# Substitutions in a minibinder against GreB

The target was the transcription elongation factor GreB from Myxococcia: MSDRDYISEAGFKKLTGEVEHLLTVERPRVVNQVAAAAAEGDRSENAEYIYGKKRLREIDKRVEFLSKRLDILEVVPQPKNTDRARLLSWVHVEDEDGTSKVFRVVGADETDAKRNWISWKSPVGRSLLGKAVDDEVKIKTPGGAVVYLVVEITNHSLSSPN

The starting design was an 85-residue minibinder: SESVEEIIRRKAKVYLYMILYKVEKNIKSFARKLKKKGRLPNIDGIISYLYDLVEKMEVSESIKEEMREEVEKFAEKLYKEIKKQ

Structure prediction before any mutation:
Amino acid sequence: MSDRDYISEAGFKKLTGEVEHLLTVERPRVVNQVAAAAAEGDRSENAEYIYGKKRLREIDKRVEFLSKRLDILEVVPQPKNTDRARLLSWVHVEDEDGTSKVFRVVGADETDAKRNWISWKSPVGRSLLGKAVDDEVKIKTPGGAVVYLVVEITNHSLSSPN
Amino acid sequence: SESVEEIIRRKAKVYLYMILYKVEKNIKSFARKLKKKGRLPNIDGIISYLYDLVEKMEVSESIKEEMREEVEKFAEKLYKEIKKQ
Repeated sequence: MSDRDYISEAGFKKLTGEVEHLLTVERPRVVNQVAAAAAEGDRSENAEYIYGKKRLREIDKRVEFLSKRLDILEVVPQPKNTDRARLLSWVHVEDEDGTSKVFRVVGADETDAKRNWISWKSPVGRSLLGKAVDDEVKIKTPGGAVVYLVVEITNHSLSSPN
Repeated sequence: SESVEEIIRRKAKVYLYMILYKVEKNIKSFARKLKKKGRLPNIDGIISYLYDLVEKMEVSESIKEEMREEVEKFAEKLYKEIKKQ
């Protein structure tokens, strides 16, 4: 099974920028702070030393994680064609009650529940990919089946009505 | 949109930073062990290896020059840190 995933150009810039910041700014700063704390007293009782060492481990863990993600990520451009839902499309749907939602189908590194940015591997994401306006999708959830009608597909964000 | 060259540059830069990070961690740990025995690590050999890595990258000369500058900055930092110890 393929472990490949996808990321927007903006997302890729953000992740590579995070690695650069962690390795060239944040980690050196924390290393210096730990060294200064170590010079001032008993390391076992120095909260700044203990916290700094913890922060270094967190940085190292994050860098290792991002390295593995960047190895399998493919950078994809924002789609120009909106005849069908594609990766990075915004998809406006209506449920059976007539309630509107706007999803964006993204890779795992760009999901955001507050904005309804959902993974292409999720049940909703899988169901929306390849669909056109007027298609219906039926998605099983723990609370039962949900039916969405695709109303609009765009290559730019859709604002919710105020 | 971001050009193919910019994507290649970002990949090369992140790749180099991850190598520099691993080198620095290993050297500092190894240097502490050698200092107890009154020795210093072979920094020149490691820095030579890093420059060779950059020259072997399949990237434009402009990108290689940027990477050489990063290796040079790293080398200066590392020599200063080892001398302090």

The site was a largely helical surface of GreB, mixing nonpolar and charged side chains, against which the binder laid its first helix. All structures and binding outcomes described here were computed, and none has experimental support. Each step was compared with the baseline, the best design up to that point.

## The early turns of helix 1

The first step changed binder Lys13 to His. The lysine had packed against target Glu20 and formed a salt bridge with it. The variant was predicted to engage GreB about as strongly as the baseline and was not kept. Histidine made no steady contact, while binder Arg10 gained a hydrogen bond to target Thr16. The salt bridge was apparently dispensable, or its loss was offset.

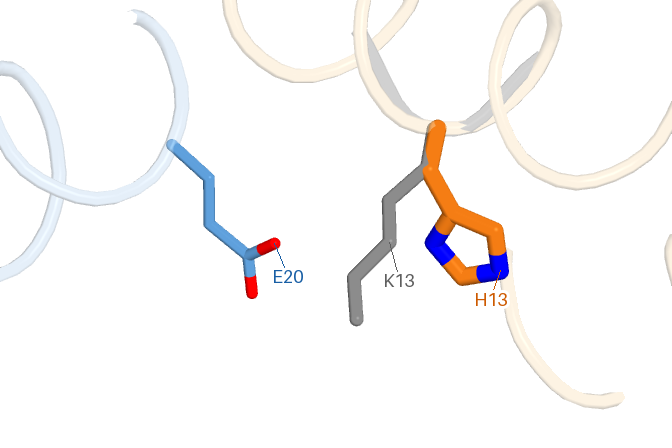
Binder Lys13 to His near target Glu20, with the old side chain gray, the new one orange and target residues blue. These views use one predicted model apiece and draw its polar contacts as dashes; the text counts only contacts that most of the models share.

Binder Lys11, which rested on target Phe12, was changed to Ile. This was a predicted downgrade to binding and was discarded. No reliable pose emerged, but the long, flexible lysine may have lain along the aromatic ring in a way that branched isoleucine could not.

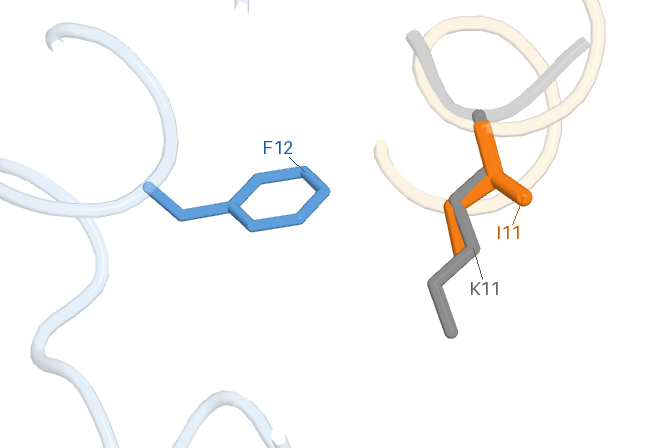
Binder Lys11 to Ile beside target Phe12.

Next, binder Val4, which had no steady target contact, became Glu. Computationally, this variant bound more favorably and became the baseline. Glu4 also stayed clear of GreB, but binder Ile7 now packed on target Phe12 and Arg10 hydrogen-bonded to target Thr16. Binder Met18 left target Val19, and binder Lys25 neared the like-charged target Arg27. The benefit was presumably indirect, perhaps a reseating of the helix.

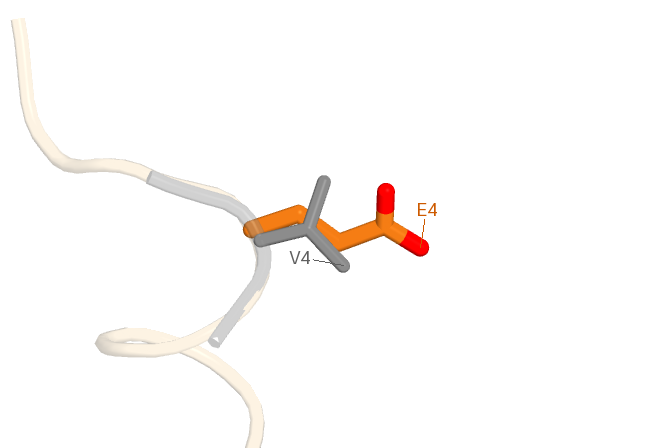
Binder Val4 to Glu, with no target residue near enough to draw.

Binder Ile7, lying against target Phe12 and Val75, was then shortened to Val. The prediction was for a probably weaker binder, and Ile7 stayed. Valine retained Val75 but lost Phe12, although binder Tyr21 gained target Val63. Isoleucine's extra carbon seemed necessary to span this nonpolar patch.

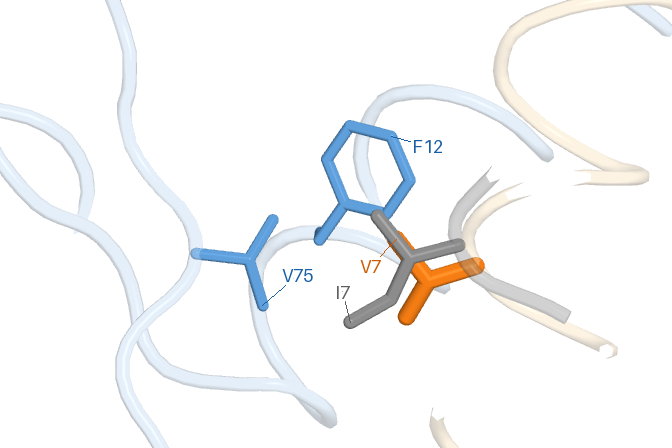
Binder Ile7 to Val with target Phe12 and Val75.

## Along the length of helix 1

One step combined binder Glu2 to Asn with Lys25 to Gln. Glu2 had contacted target Glu9, including through a backbone hydrogen bond, while Lys25 had packed on target Arg27 and formed a salt bridge with target Asp60. Expected binding was diminished, and neither substitution was kept. Asn2 had no steady contact and Gln25 only grazed Arg27. Losing the charge pair with Asp60 was a plausible cost, though inseparable from the change at position 2.

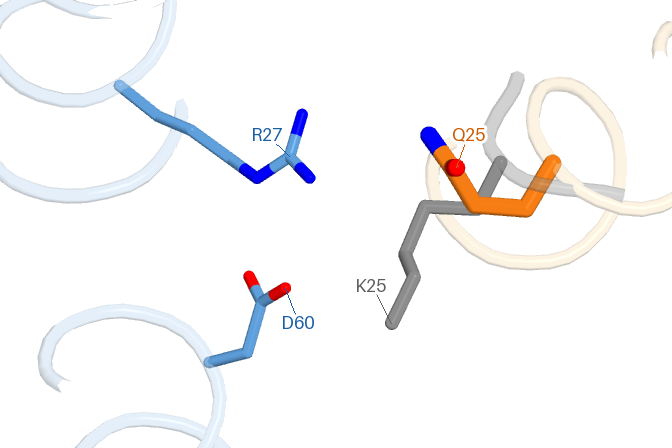
Binder Lys25 to Gln with target Arg27 and Asp60.

Binder Arg10 was replaced by Phe. The arginine had packed on target Phe12, Lys13 and Thr16 and hydrogen-bonded to Thr16, despite sharing a charge with that lysine. Against the baseline, the variant was predicted to bind far more weakly and was dropped. It had no dependable pose, suggesting that a rigid ring could not replace a flexible chain with a polar tip.

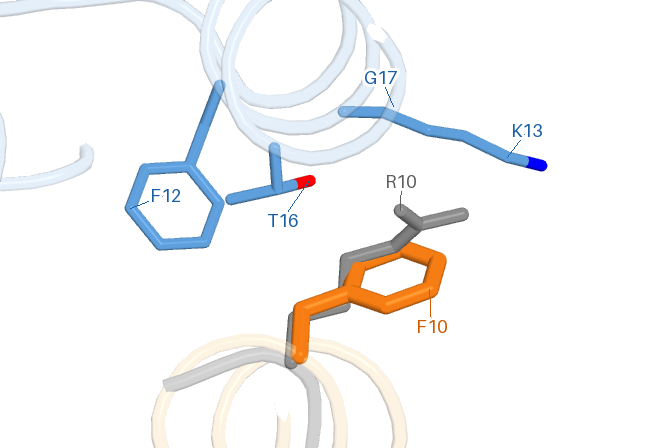
Binder Arg10 to Phe among target Phe12, Lys13, Thr16 and Gly17.

Binder Lys22, which only brushed target Glu64, became Leu. The modelled variant engaged GreB about as strongly as the baseline, which was retained. Leucine made no steady contact, so this position probably contributed little.

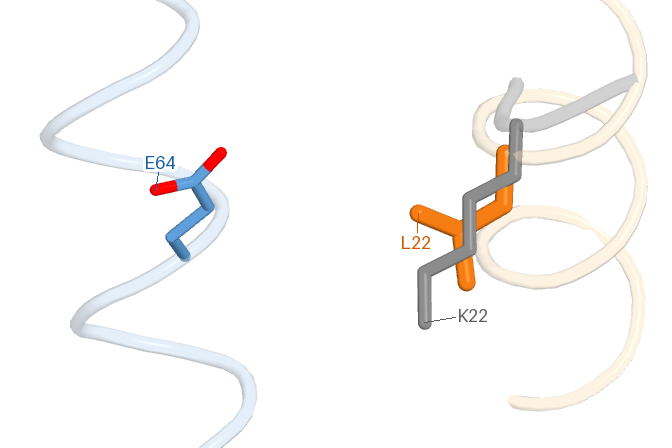
Binder Lys22 to Leu near target Glu64.

Binder Met18, nestled against target Val63 and Ser67, was cut back to Ala. This amounted to a large predicted downgrade and was rejected. No credible pose was found. A methyl group probably left empty the space that methionine had filled against the target helix.

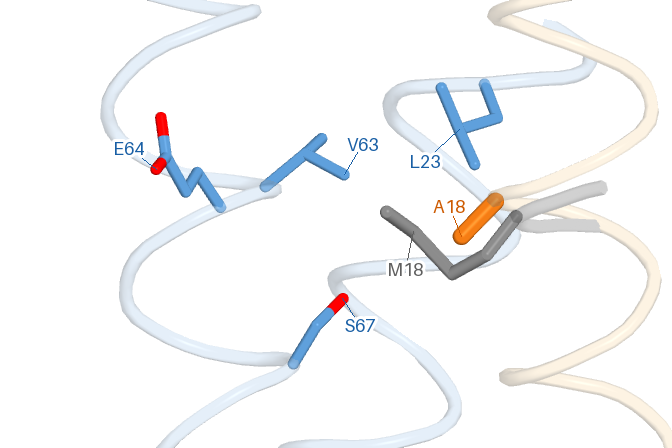
Binder Met18 to Ala with target Leu23, Val63, Glu64 and Ser67.

The following step paired binder Ile7 to Gln with Tyr21 to Phe. Ile7 had covered target Phe12 and Val75, while Tyr21 had packed on target Leu23, Arg27 and Asp60 and hydrogen-bonded to Asp60. In the computation, the variant bound less favorably and was set aside. Gln7 merely skimmed target Glu9. Phe21 kept the packing and added Val63 but lacked the hydrogen-bonding hydroxyl, and Arg10 lost its bond to Thr16. Either substitution could have been responsible, although the earlier valine result also pointed to a need for nonpolar bulk at position 7.

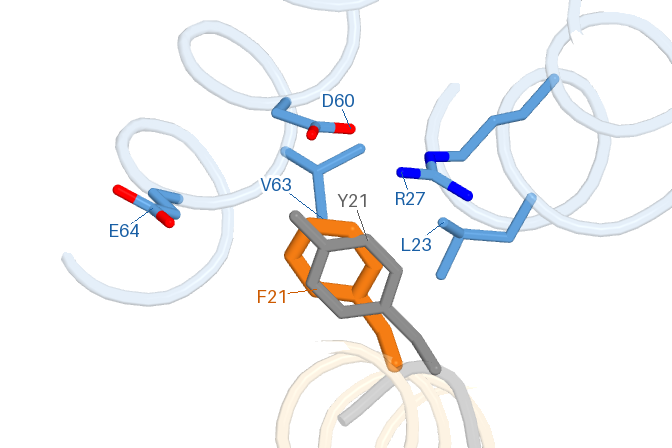
Binder Tyr21 to Phe with target Leu23, Arg27, Asp60, Val63 and Glu64.

Binder Arg10 to Tyr was then combined with binder Lys13 to Arg. The old residues had engaged, respectively, the target patch around Thr16 and target Glu20. The variant was predicted to be a far weaker binder and was not adopted. Arg13 preserved the salt bridge, whereas Tyr10 packed on the same residues as arginine without the hydrogen bond. Given the phenylalanine result, the ring was the likelier cause, though it was not isolated here.

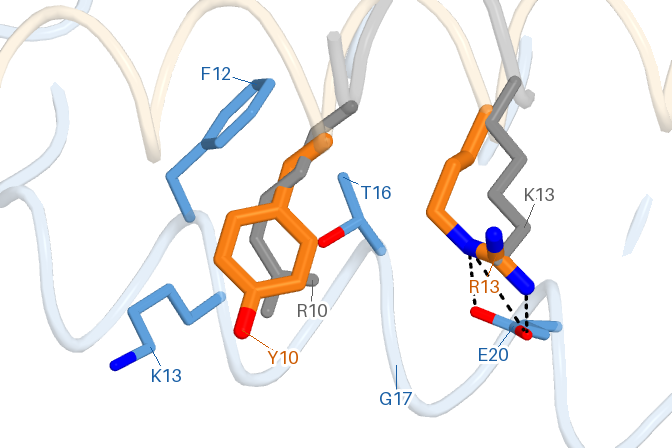
Binder Arg10 to Tyr and Lys13 to Arg with target Phe12, Lys13, Thr16, Gly17 and Glu20.

## Helices 3 and 4 and the main contact face

In helix 4, binder Lys77, which had no steady target contact, was changed to Trp. Expected binding improved, and this became the baseline. Trp77 made no steady contact either at this stage. However, binder Arg10 gained a hydrogen bond to the backbone of target Lys13, Val14 reached target Leu70, and Tyr21 hydrogen-bonded to target Glu64. Binder Lys25 also moved away from target Arg27. The tryptophan may have acted by adjusting how helix 1 sat.

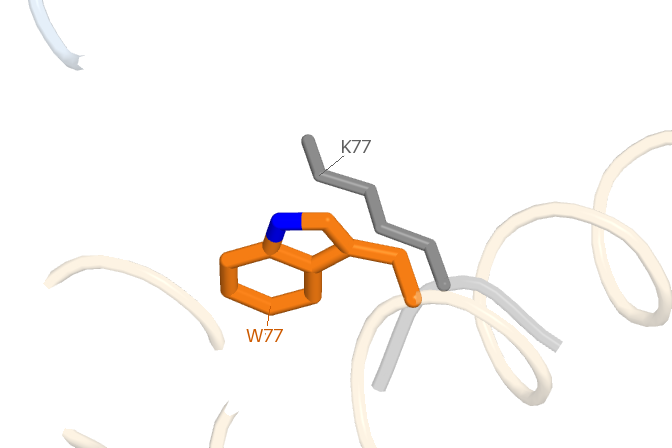
Binder Lys77 to Trp, with no target residue close enough to show.

Binder Leu53 to Ile, in helix 3, came together with Glu72 to Lys, in helix 4. Neither original residue touched GreB steadily. Relative to the baseline, the variant was predicted to bind more tightly, and both substitutions were carried forward. The new residues also made no steady contact, so the interface offered no explanation.

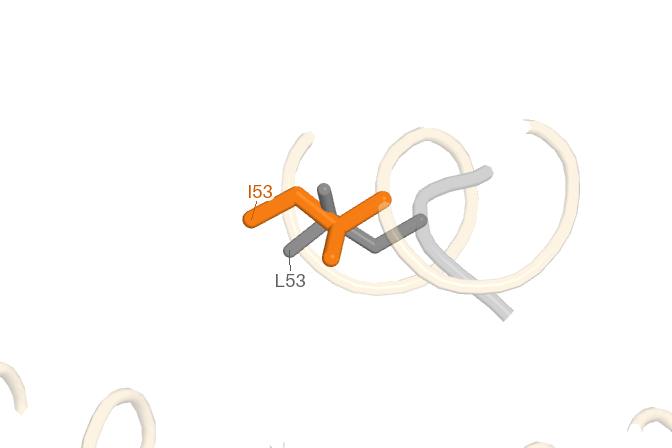
Binder Leu53 to Ile, with no target residue within drawing range.

Back on helix 1, binder Arg10 to Lys accompanied Glu24 to Arg. Arg10 had hydrogen-bonded to target Thr16 and the target Lys13 backbone, and Glu24 had formed a salt bridge with target Arg27. The variant was predicted to engage GreB less strongly and was discarded. Lys10 still packed on Phe12 and Thr16 but lost the hydrogen bonds, and Arg24 made no steady contact. Both the missing guanidinium group and the charge reversal opposite Arg27 could have contributed.

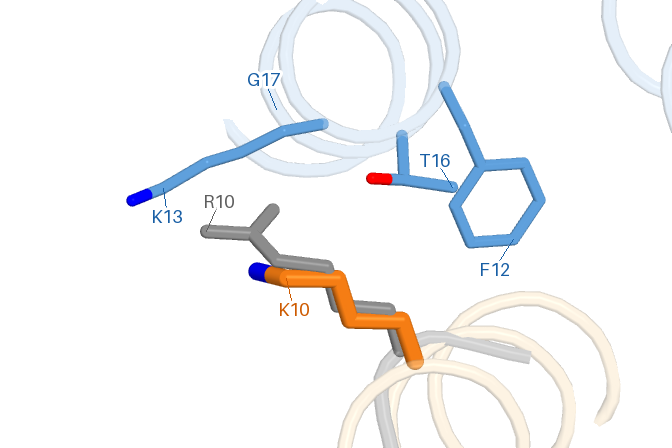
Binder Arg10 to Lys with target Phe12, Lys13, Thr16 and Gly17.

Binder Ser3, hydrogen-bonded to target Glu9, became Ala, while binder Glu81, without a steady contact, became Leu. The pair was a predicted upgrade and entered the baseline. Ala3 scarcely reached Glu9, but Leu81 packed on target Val31. Binder Tyr17 gained a hydrogen bond to target Glu20 and packing on Leu23, while Tyr21 lost its bond to Asp60. The new nonpolar contact from helix 4 was a plausible source of the gain, though neither substitution was tested alone.

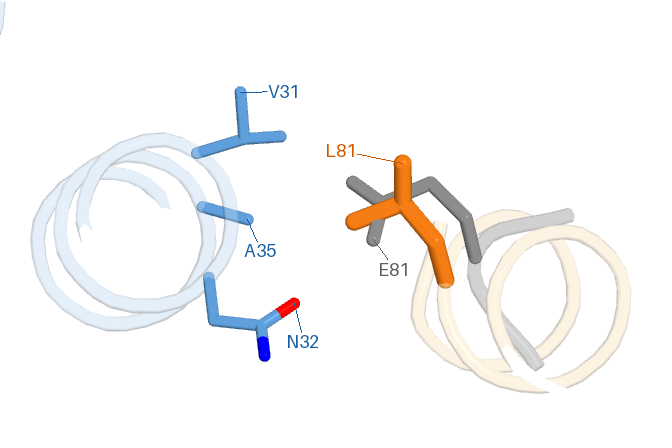
Binder Glu81 to Leu near target Val31, Asn32 and Ala35, with the old binder superposed on the new pose.

Binder Arg10 to Phe was also tried with Met18 to Pro. Arg10 had bonded to the target's Thr16 region, and Met18 had packed on target Val63 and Ser67. Computationally, the variant bound far less favorably and was rejected. No trustworthy pose emerged. Phe10 had already fared badly alone, and proline probably both removed packing and distorted the helix.

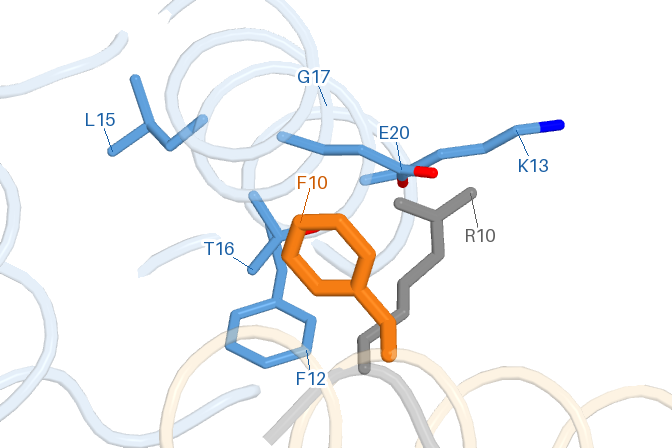
Binder Arg10 to Phe, superposed on the earlier design's pose, with target Phe12, Lys13, Thr16 and Glu20 among the residues drawn.

## The resulting interface

The best design overall carried Ser3 to Ala, Val4 to Glu, Leu53 to Ile, Glu72 to Lys, Lys77 to Trp and Glu81 to Leu: SEAEEEIIRRKAKVYLYMILYKVEKNIKSFARKLKKKGRLPNIDGIISYLYDIVEKMEVSESIKEEMREEVKKFAEWLYKLIKKQ

Its interface was modelled with confidence, and it was predicted to bind far better than the starting design. In this complex, binder Trp77 packed on target Pro28 and Val31 and hydrogen-bonded to Asn32.

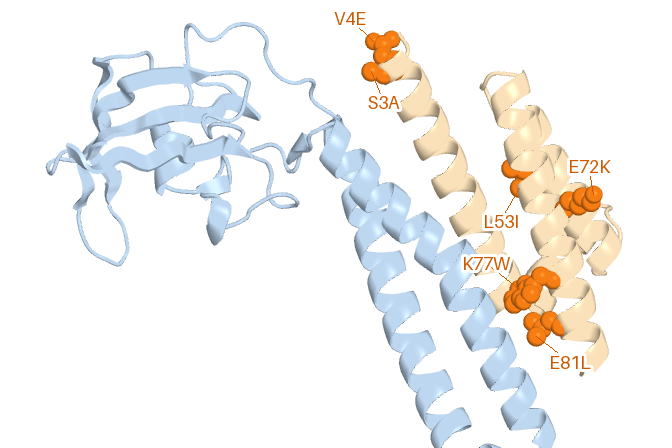
The final complex, with GreB pale blue, the binder pale orange and side chains that differ from the start as orange spheres.

The predictions favored preserving the contact face of helix 1: isoleucine at binder position 7 across target Phe12 and Val75, lysine at 11 along Phe12, hydrogen-bonding arginine at 10 beside Thr16, and methionine at 18 against Val63 and Ser67. Binder Val14 and Tyr17 completed this face but were never varied. Paired substitutions gave more tentative support to tyrosine at 21, an acid at 24 opposite target Arg27 and a base at 25 opposite target Asp60. Binder positions 13 and 22 appeared tolerant.

Beyond helix 1, the predictions favored bulky nonpolar side chains at binder positions 77 and 81, near target Val31. They argued against aromatic rings at 10, isoleucine at 11, smaller or polar residues at 7, and alanine or, probably, proline at 18.